Recognition of a HicB-like antitoxin by a minibinder

An exposed strand offers backbone hydrogen bonds to almost any sequence, so specific recognition must come from the side chains around it. On this target, a bacterial HicB-like antitoxin domain-containing protein, such a strand lies beside a helical surface where methionines and aromatic rings mingle with aspartates. A partner has to cover the nonpolar groups while accommodating the charges among them.

Target sequence: MKYAYPAIFTPIEDGMFDVKVPDLPGCRTFGTNLADAVFMAEDAASMWLWDAENKKEPIPAATEVPQVESPQFVSIVAADTDEYRRRNDSRAVKKTLTLPSWLNARAEQAGVNFSQVLQEALKERLGVQ

Starting 77-residue minibinder: MKKEKLMFLARANGPMYFDFDGKDFKIELSGKSAEEIAKDVVKAMKEKLGEKYDIEATAKLNGENVTITIYFYEKEQ

Predicted structure:
């Protein structure tokens, strides 16, 4: 799923930035510079939302951009839970399937790793790495 | 007893900086395991907030980043 939320950036020591996403309770990160903070904010929002999706919890709606006082500022951050899963959730799941008996016999004789072959075929079909 | 949660994303080989309940925290994460990071976070927070909160944390390393989940239990005083 793709999302967007306002995030509050607060400059702190040594050019670093603290980041809060007020619509996502408890979602926090920081960056060592502005560019780092922007990318860390995307990852933090994605992580929070990924956790909520997995638990089937309600996804908060984005609200209006909050008003903040200098030196704080607000920017809109993107989040992508499908991309987050691809990078961060490699848990195995079991699938039960059937094969024609002649094909199974030939695969076993050849020492085929069925799980590896299936994963390779799925990645190719879905255009993923 | 209410259980509140903070989900913090940080770089595993750098500092972690945040503020909570009017206190600032800076914790070095470089060269530490997930268990050591969680322990250090709890220790640092208890030093400043241990009278107000019971604090627990877990951490998970994932490549260049660490996810730190902090649970807070406000003490009734």
């Amino acid at each position: 799923m793709k999302y967007a939320y306002p995030a509050i950036f607060t400059p702190i020591e040594d050019g670093m930035f603290d980041v809060k996403v007020p619509d996502l309770p408890g979602c926090r990160t920081f960056g060592t510079n502005l560019a780092d903070a922007v990318f860390m904010a995307e990852d933090a929002a994605s992580m929070w939302l990924w956790d909520a999706e997995n638990k089937k919890e309600p996804i908060p709606a984005a609200t209006e951009v909050p008003q903040v006082e200098s030196p704080q500022f607000v920017s809109i951050v993107a989040a992508d839970t499908d991309e987050y899963r691809r990078r961060n959730d490699s848990r195995a799941v079991k699938k039960t399937l059937t094969l024609p008996s002649w094909l199974n016999a030939r695969a076993e004789q050849a020492g085929v790793n069925f799980s590896q072959v299936l994963q390779e075929a799925l990645k190719e079909r879905l255009g993923v790495q | 007893m209410k259980k509140e949660k903070l989900m913090f994303l940080a770089r595993a080989n750098g500092p972690m900086y945040f503020d909570f309940d009017g206190k600032d925290f800076k914790i070095e994460l470089s060269g530490k395991s997930a268990e050591e990071i969680a322990k250090d976070v709890v220790k640092a927070m208890k030093e400043k907030l241990g009278e107000k909160y019971d604090i627990e944390a877990t951490a998970k390393l994932n490549g260049e980043n660490v996810t730190i989940t902090i649970y807070f239990y406000e003490k009734e005083q």

All structures and effects on binding described here were computed, and none was measured. In the starting model, the binder's first strand paired with the backbone of target Gly26 and Arg28, while its second strand lay against target Ile12 and Phe30. Each variant was made from, and compared with, the best design up to that point, called the working design.

1. The variant p.Leu9Arg + p.Tyr17Phe + p.Lys26Glu replaced a leucine lying against target Met40, Asp43, Ala44 and Met47, a tyrosine touching target Ile12 and Phe30, and a lysine without a steady partner. It was predicted to be neutral and was not retained. Binder Arg9 formed a salt bridge with target Asp43 and hydrogen bonds to Tyr84 and Asn88 but left both methionines, while binder Phe17 exchanged target Ile12 for Met16. Gains and losses may have cancelled.

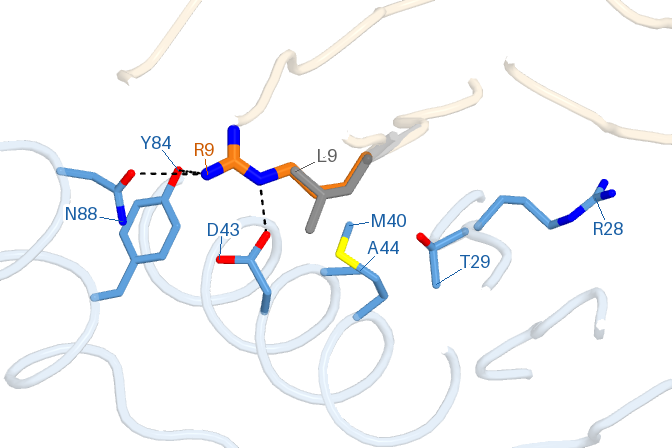
The p.Leu9Arg site, with the old side chain gray, the new one orange, and target residues including Asp43, Tyr84 and Asn88 blue. Only one of the repeated predictions is pictured each time, with dashes for its possible hydrogen bonds; the text follows the consensus of the predictions, so the two can differ.

2. In the second strand, p.Phe18Leu replaced a ring that only grazed target Asp18 and Arg28. The mutation was predicted to be beneficial and entered the working design. Binder Leu18 merely brushed target Arg28, while the neighbouring binder Asp19 lost both its like-charge approach to target Asp18 and its salt bridge with Arg28. These contacts did not clearly explain the gain.

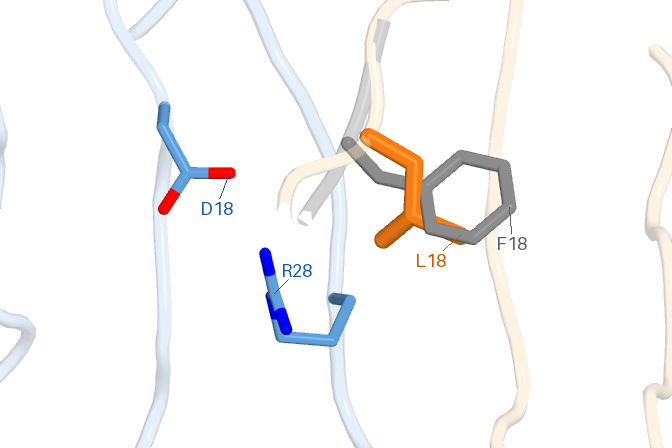
The p.Phe18Leu site beside target Asp18 and Arg28.

3. The mutation p.Lys5Ile removed a first-strand positive charge close to target Lys55. It was predicted to be tolerated, without benefit, and the lysine stayed. Binder Ile5 scarcely reached target Gly26, and any repulsion it relieved was probably minor.

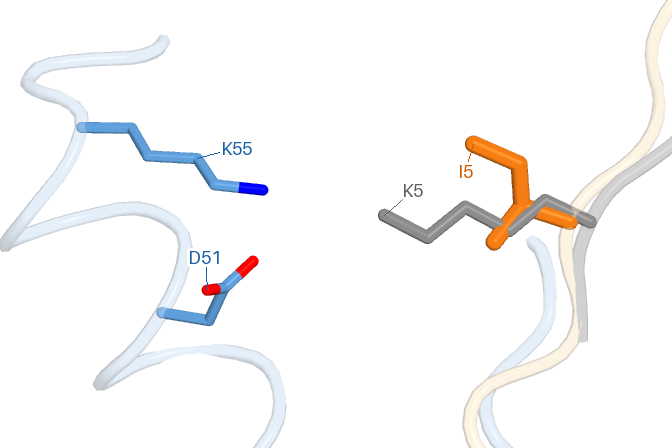
The p.Lys5Ile site with target Asp51 and Lys55.

4. In p.Met7Gln + p.Ala10Tyr + p.Lys26Leu, the methionine had rested against target Met47, Trp48 and Asp51, the alanine had grazed target Met40, and the lysine had by now paired with target Glu13. The combination was predicted to be severely damaging and was discarded. No reliable binding arrangement emerged. A polar amide may have suited the methionine's largely nonpolar site poorly, although the other mutations could also have been responsible.

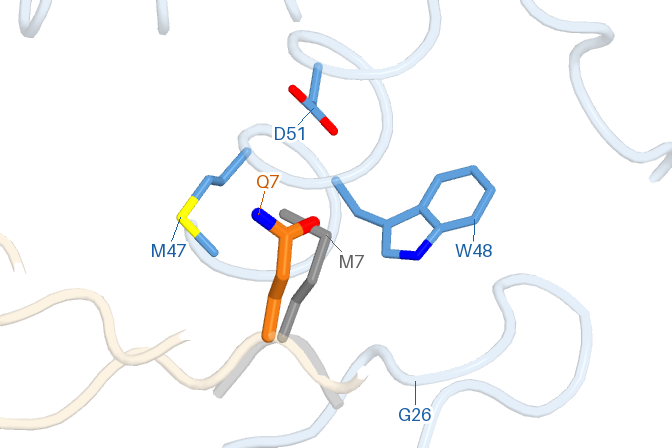
Target Gly26, Met47, Trp48 and Asp51 around p.Met7Gln.

5. The charge reversal p.Asp19Arg altered a second-strand residue joined to target Arg28 by a backbone hydrogen bond. Its predicted effect was neutral, leaving the working design unchanged. Binder Arg19 kept that bond, which presumably depended little on the side chain.

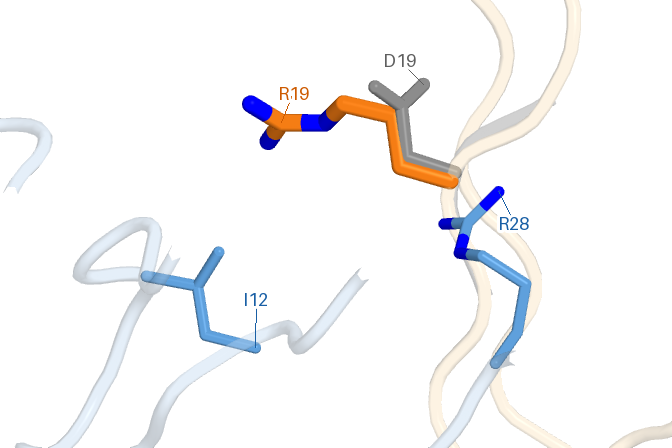
The p.Asp19Arg site near target Ile12 and Arg28.

6. The variant p.Met7Leu + p.Arg11Tyr + p.Asn62His changed the methionine beside target Trp48, an arginine that paired with target Asp36 and touched Met40, and an asparagine hydrogen-bonded to target Asn88. It was predicted to destabilize the complex greatly and was dropped. Binder Leu7 kept target Met47 and Trp48 but lost Asp51, binder Tyr11 offered target Asp36 a hydrogen bond in place of the salt bridge, and binder His62 bonded to target Asn88 without engaging its backbone. Shorter reach and lost charge pairing may both have contributed.

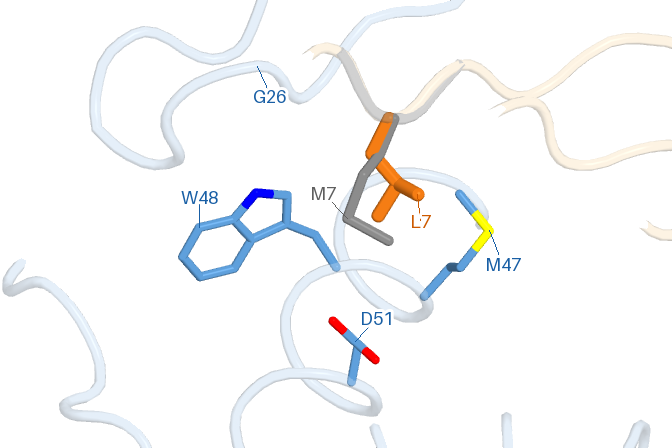
The p.Met7Leu site among target Gly26, Met47, Trp48 and Asp51.

7. With p.Leu9Phe + p.Arg11Ala + p.Asn62Asp, the residues replaced were the leucine between target Met40 and Met47 and the partners of target Asp36 and Asn88. This set was predicted to be strongly deleterious and was not kept. The binder could not be placed with confidence. Alanine cannot form the arginine's salt bridge, which was a plausible cause, though not an isolated one.

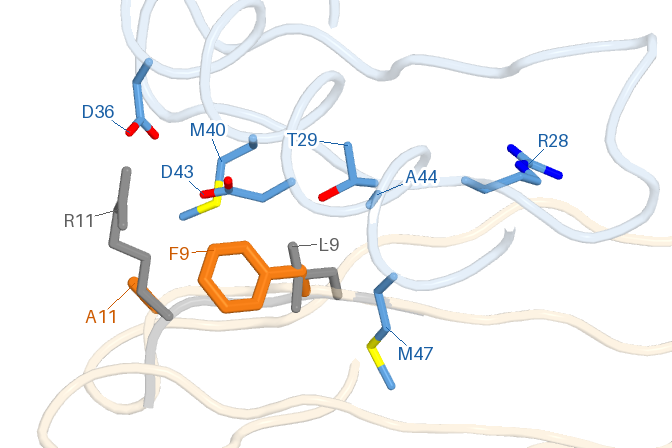
The sites of p.Leu9Phe + p.Arg11Ala with target Asp36, Met40, Asp43 and Met47.

8. The pair p.Phe8Met + p.Lys26Ile replaced a ring lying across target Arg28, Thr29 and Phe30 and the third-strand lysine paired with target Glu13. Predicted to be tolerated but no better, it was set aside. Binder Met8 covered the same residues as the ring, whereas Ile26 found no lasting partner. A flexible nonpolar chain apparently sufficed at position 8, and the salt bridge seemed dispensable.

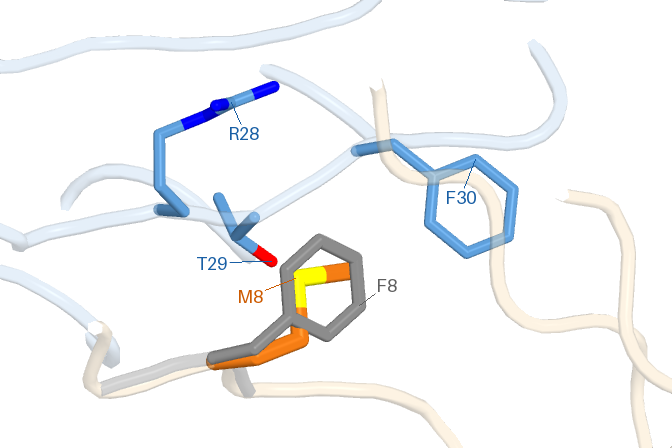
Target Arg28, Thr29 and Phe30 beside p.Phe8Met.

9. In p.Leu6Glu + p.Tyr17Ile + p.Asp19Lys, the old residues had respectively touched target Gly26, leaned on target Ile12 and Phe30, and hydrogen-bonded to target Arg28. The variant was predicted to be highly damaging and was rejected. Binder Glu6 gained a salt bridge with target Arg28, and binder Lys19 reached target Ile12 and Asp18, but binder Ile17 touched only target Met16. The new ion pair may have failed to repay the packing lost at target Gly26 and Phe30.

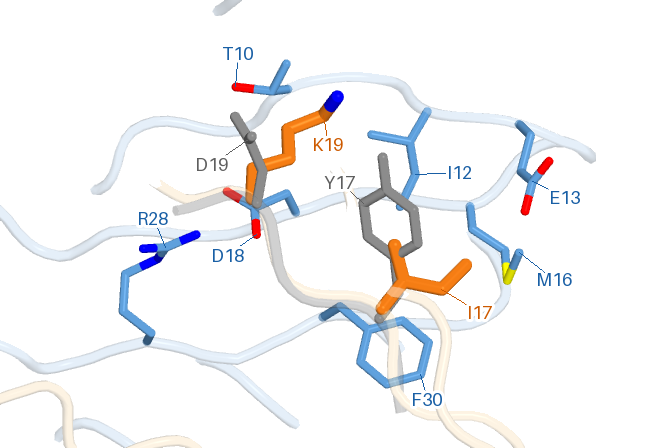
The sites of p.Tyr17Ile + p.Asp19Lys with target Ile12, Met16, Asp18, Arg28 and Phe30.

10. The variant p.Met7Val + p.Ala10Tyr altered the methionine against target Met47, Trp48 and Asp51 and the alanine near target Met40. A large destabilization of the complex was predicted, so the working design stood. The model gave no dependable placement. Valine may have been too short or tyrosine too bulky; because variant 4 contained the same tyrosine, neither result separated the two positions.

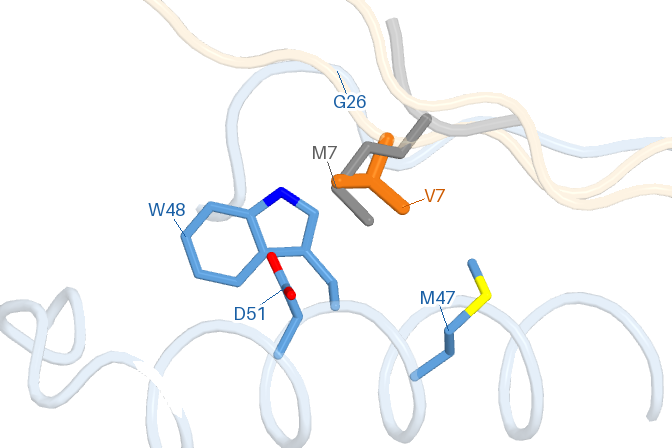
The p.Met7Val site with target Gly26, Met47, Trp48 and Asp51.

11. The combination p.Met7Ser + p.Phe8His + p.Asn62Lys changed the methionine beside target Trp48, the ring over target Arg28 to Phe30, and the partner of target Asn88. It was predicted to be severely deleterious and went no further. The binding geometry was too uncertain to assign contacts. Making adjacent first-strand residues polar plausibly removed nonpolar contact from both faces of that strand.

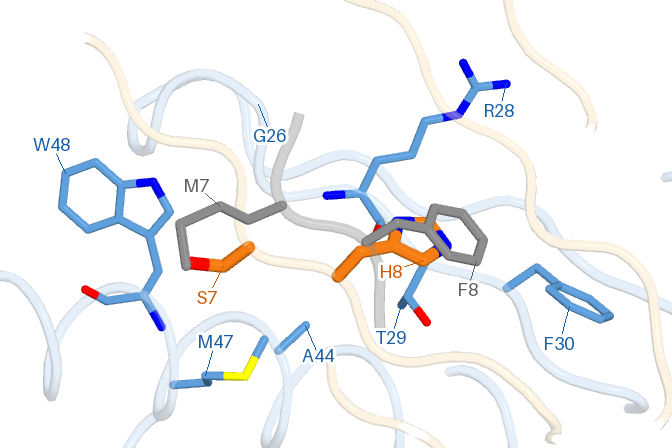
The sites of p.Met7Ser + p.Phe8His with target Arg28, Phe30, Met47 and Trp48.

12. Consecutive first-strand residues changed in p.Lys5Pro + p.Leu6Glu + p.Met7Phe; they had lain by target Lys55, Gly26 and the Met47/Trp48 patch, respectively. The variant was predicted to destabilize the complex and was not adopted. The binder shifted: its Pro5 and Glu6 made no steady contact, and its Phe7 touched target Trp48 without the former backbone bonds, while binder Leu9 now paired with target Gly26. Proline, which lacks an amide hydrogen, or the rigid phenyl ring may have disturbed the strand alignment.

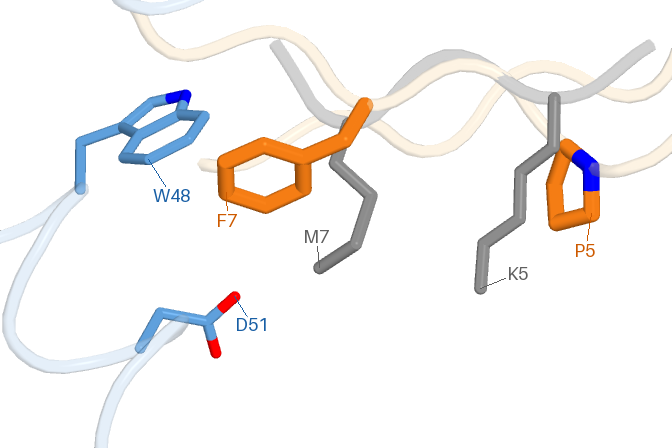
The sites of p.Lys5Pro + p.Met7Phe near target Trp48 and Asp51, with the old binder laid onto the new pose.

13. The single mutation p.Leu9Tyr enlarged the residue against target Met40, Asp43, Ala44 and Met47. It was predicted to be neutral, and leucine remained. Binder Tyr9 preserved those contacts and added a hydrogen bond to target Asp43. The site evidently had room for a ring, but the new bond may only have repaid the cost of displacing water.

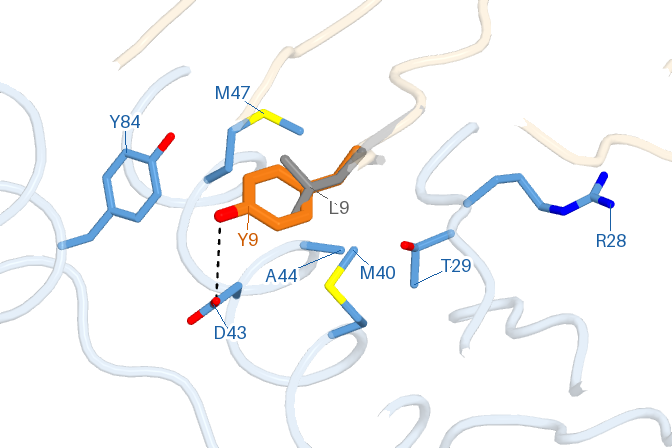
Target Met40, Asp43, Ala44 and Met47 around p.Leu9Tyr.

14. The pair p.Pro15Phe + p.Asn65Phe replaced second- and fifth-strand residues in marginal contact with target Phe30 and Asp43, respectively. It was predicted to stabilize the complex, and both mutations joined the working design. Binder Phe15 settled against target Met16 and Phe30, and binder Phe65 against target Met40. Binder Tyr17 also reached target Met16, although binder Lys26 lost its salt bridge. Covering more nonpolar surface probably explained the gain, with each ring's share unknown.

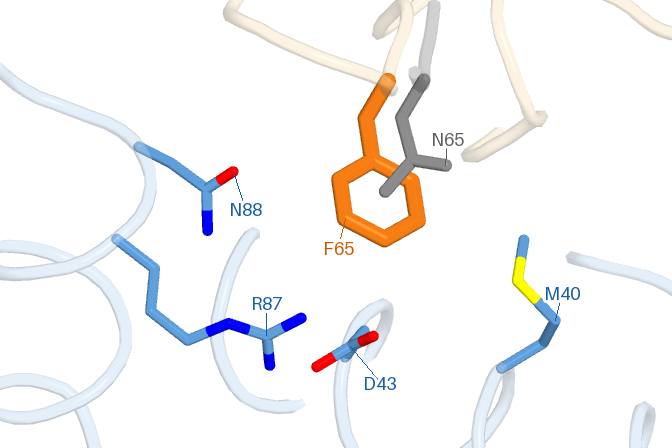
The p.Asn65Phe site with target Met40, Asp43, Arg87 and Asn88.

15. In p.Leu9Phe + p.Asn62Asp + p.Phe65Met, the leucine had spanned target Met40 to Met47, the asparagine had bonded to the backbone of target Asn88, and the phenylalanine had covered target Met40. The result was predicted to be deleterious and was discarded. Binder Phe9 and Met65 kept their predecessors' partners, but Asp62 lost the hydrogen bond. That loss, or an added carboxylate facing an acidic surface, may have mattered; as in variant 7, it could not be separated from p.Leu9Phe.

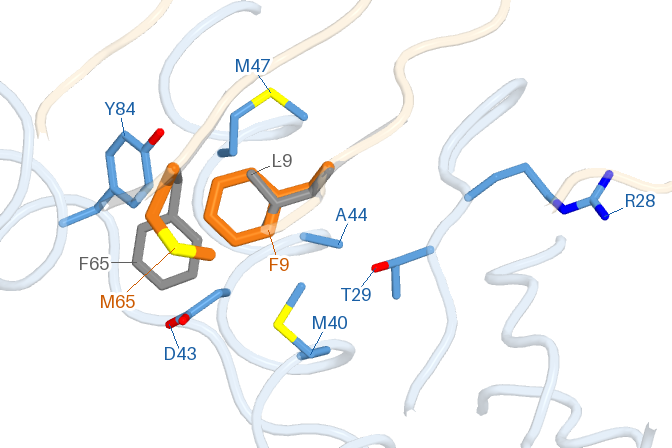
The sites of p.Leu9Phe + p.Phe65Met with target Met40, Asp43, Ala44 and Met47.

16. The variant p.Leu9Arg + p.Tyr17Arg + p.Asn62Gln replaced the leucine beside target Asp43, the tyrosine on target Ile12, Met16 and Phe30, and the partner of target Asn88. It was predicted to be advantageous and became the working design. Binder Arg9 formed a salt bridge with target Asp43 and hydrogen bonds to Tyr84 and Asn88, this time retaining Met47. Binder Arg17 paired with target Glu13 while still touching Ile12 and Phe30, and binder Gln62 bonded to target Tyr84. Binder Arg11 and Phe65 both reached target Phe39. Charge complementarity probably helped, but the neutral variant 1 also contained Arg9, so that residue could not be credited alone.

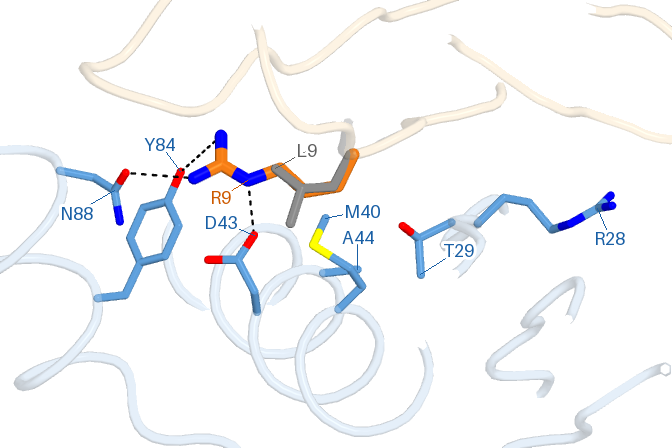
Target Met40, Asp43, Tyr84 and Asn88 around p.Leu9Arg.

17. The pair p.Met7Leu + p.Arg11Met changed the methionine against target Met47, Trp48 and Asp51 and the arginine engaging target Asp36, Phe39 and Met40. It was predicted to be damaging and was not retained. Binder Leu7 kept its backbone bonds but packed only against target Trp48, and binder Met11 touched only target Met40. As in variant 6, reduced packing and a missing salt bridge were the likely, inseparable causes.

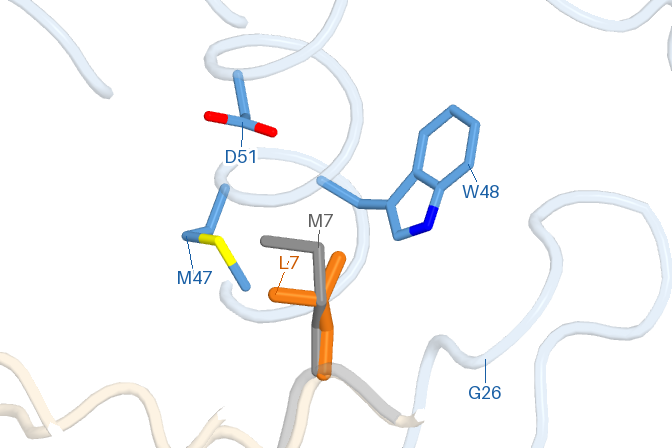
The p.Met7Leu site with target Gly26, Met47, Trp48 and Asp51.

The best design overall was variant 16, carrying p.Leu9Arg + p.Pro15Phe + p.Tyr17Arg + p.Phe18Leu + p.Asn62Gln + p.Asn65Phe. Together these mutations were predicted to be highly advantageous relative to the start, and the interface was modelled with confidence.

Final sequence: MKKEKLMFRARANGFMRLDFDGKDFKIELSGKSAEEIAKDVVKAMKEKLGEKYDIEATAKLQGEFVTITIYFYEKEQ

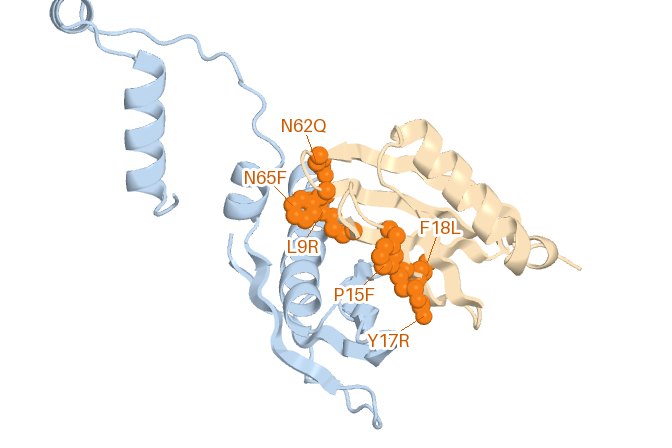
The whole final complex, with the target pale blue, the binder pale orange, and side chains that differ from the start as orange spheres.

The predictions favored a binder whose first strand paired with target Gly26 and Arg28 through positions 7 and 9. On that strand they favored methionine at 7 against target Met47 and Trp48, a nonpolar residue such as phenylalanine or methionine at 8, and arginine at 11 opposite target Asp36. Every variant replacing binder Met7 or Arg11 fared worse, although neither residue was changed alone. Binder position 9 was more permissive, accepting leucine, tyrosine or arginine.

Around this core, the predictions favored phenylalanines at binder positions 15 and 65, covering target Met16, Phe30, Phe39 and Met40, and leucine at binder position 18 for reasons that remained unclear. They also favored arginines at binder positions 9 and 17, facing target Asp43 and Glu13, in combination with glutamine at binder position 62. They disfavored combinations that put polar, branched or aromatic residues at binder position 7, removed the charge at 11, or placed acids at 6 or 62. The preferred partner kept its strand aligned, covered the target's methionines and rings, and met the surrounding carboxylates with long, positively charged side chains.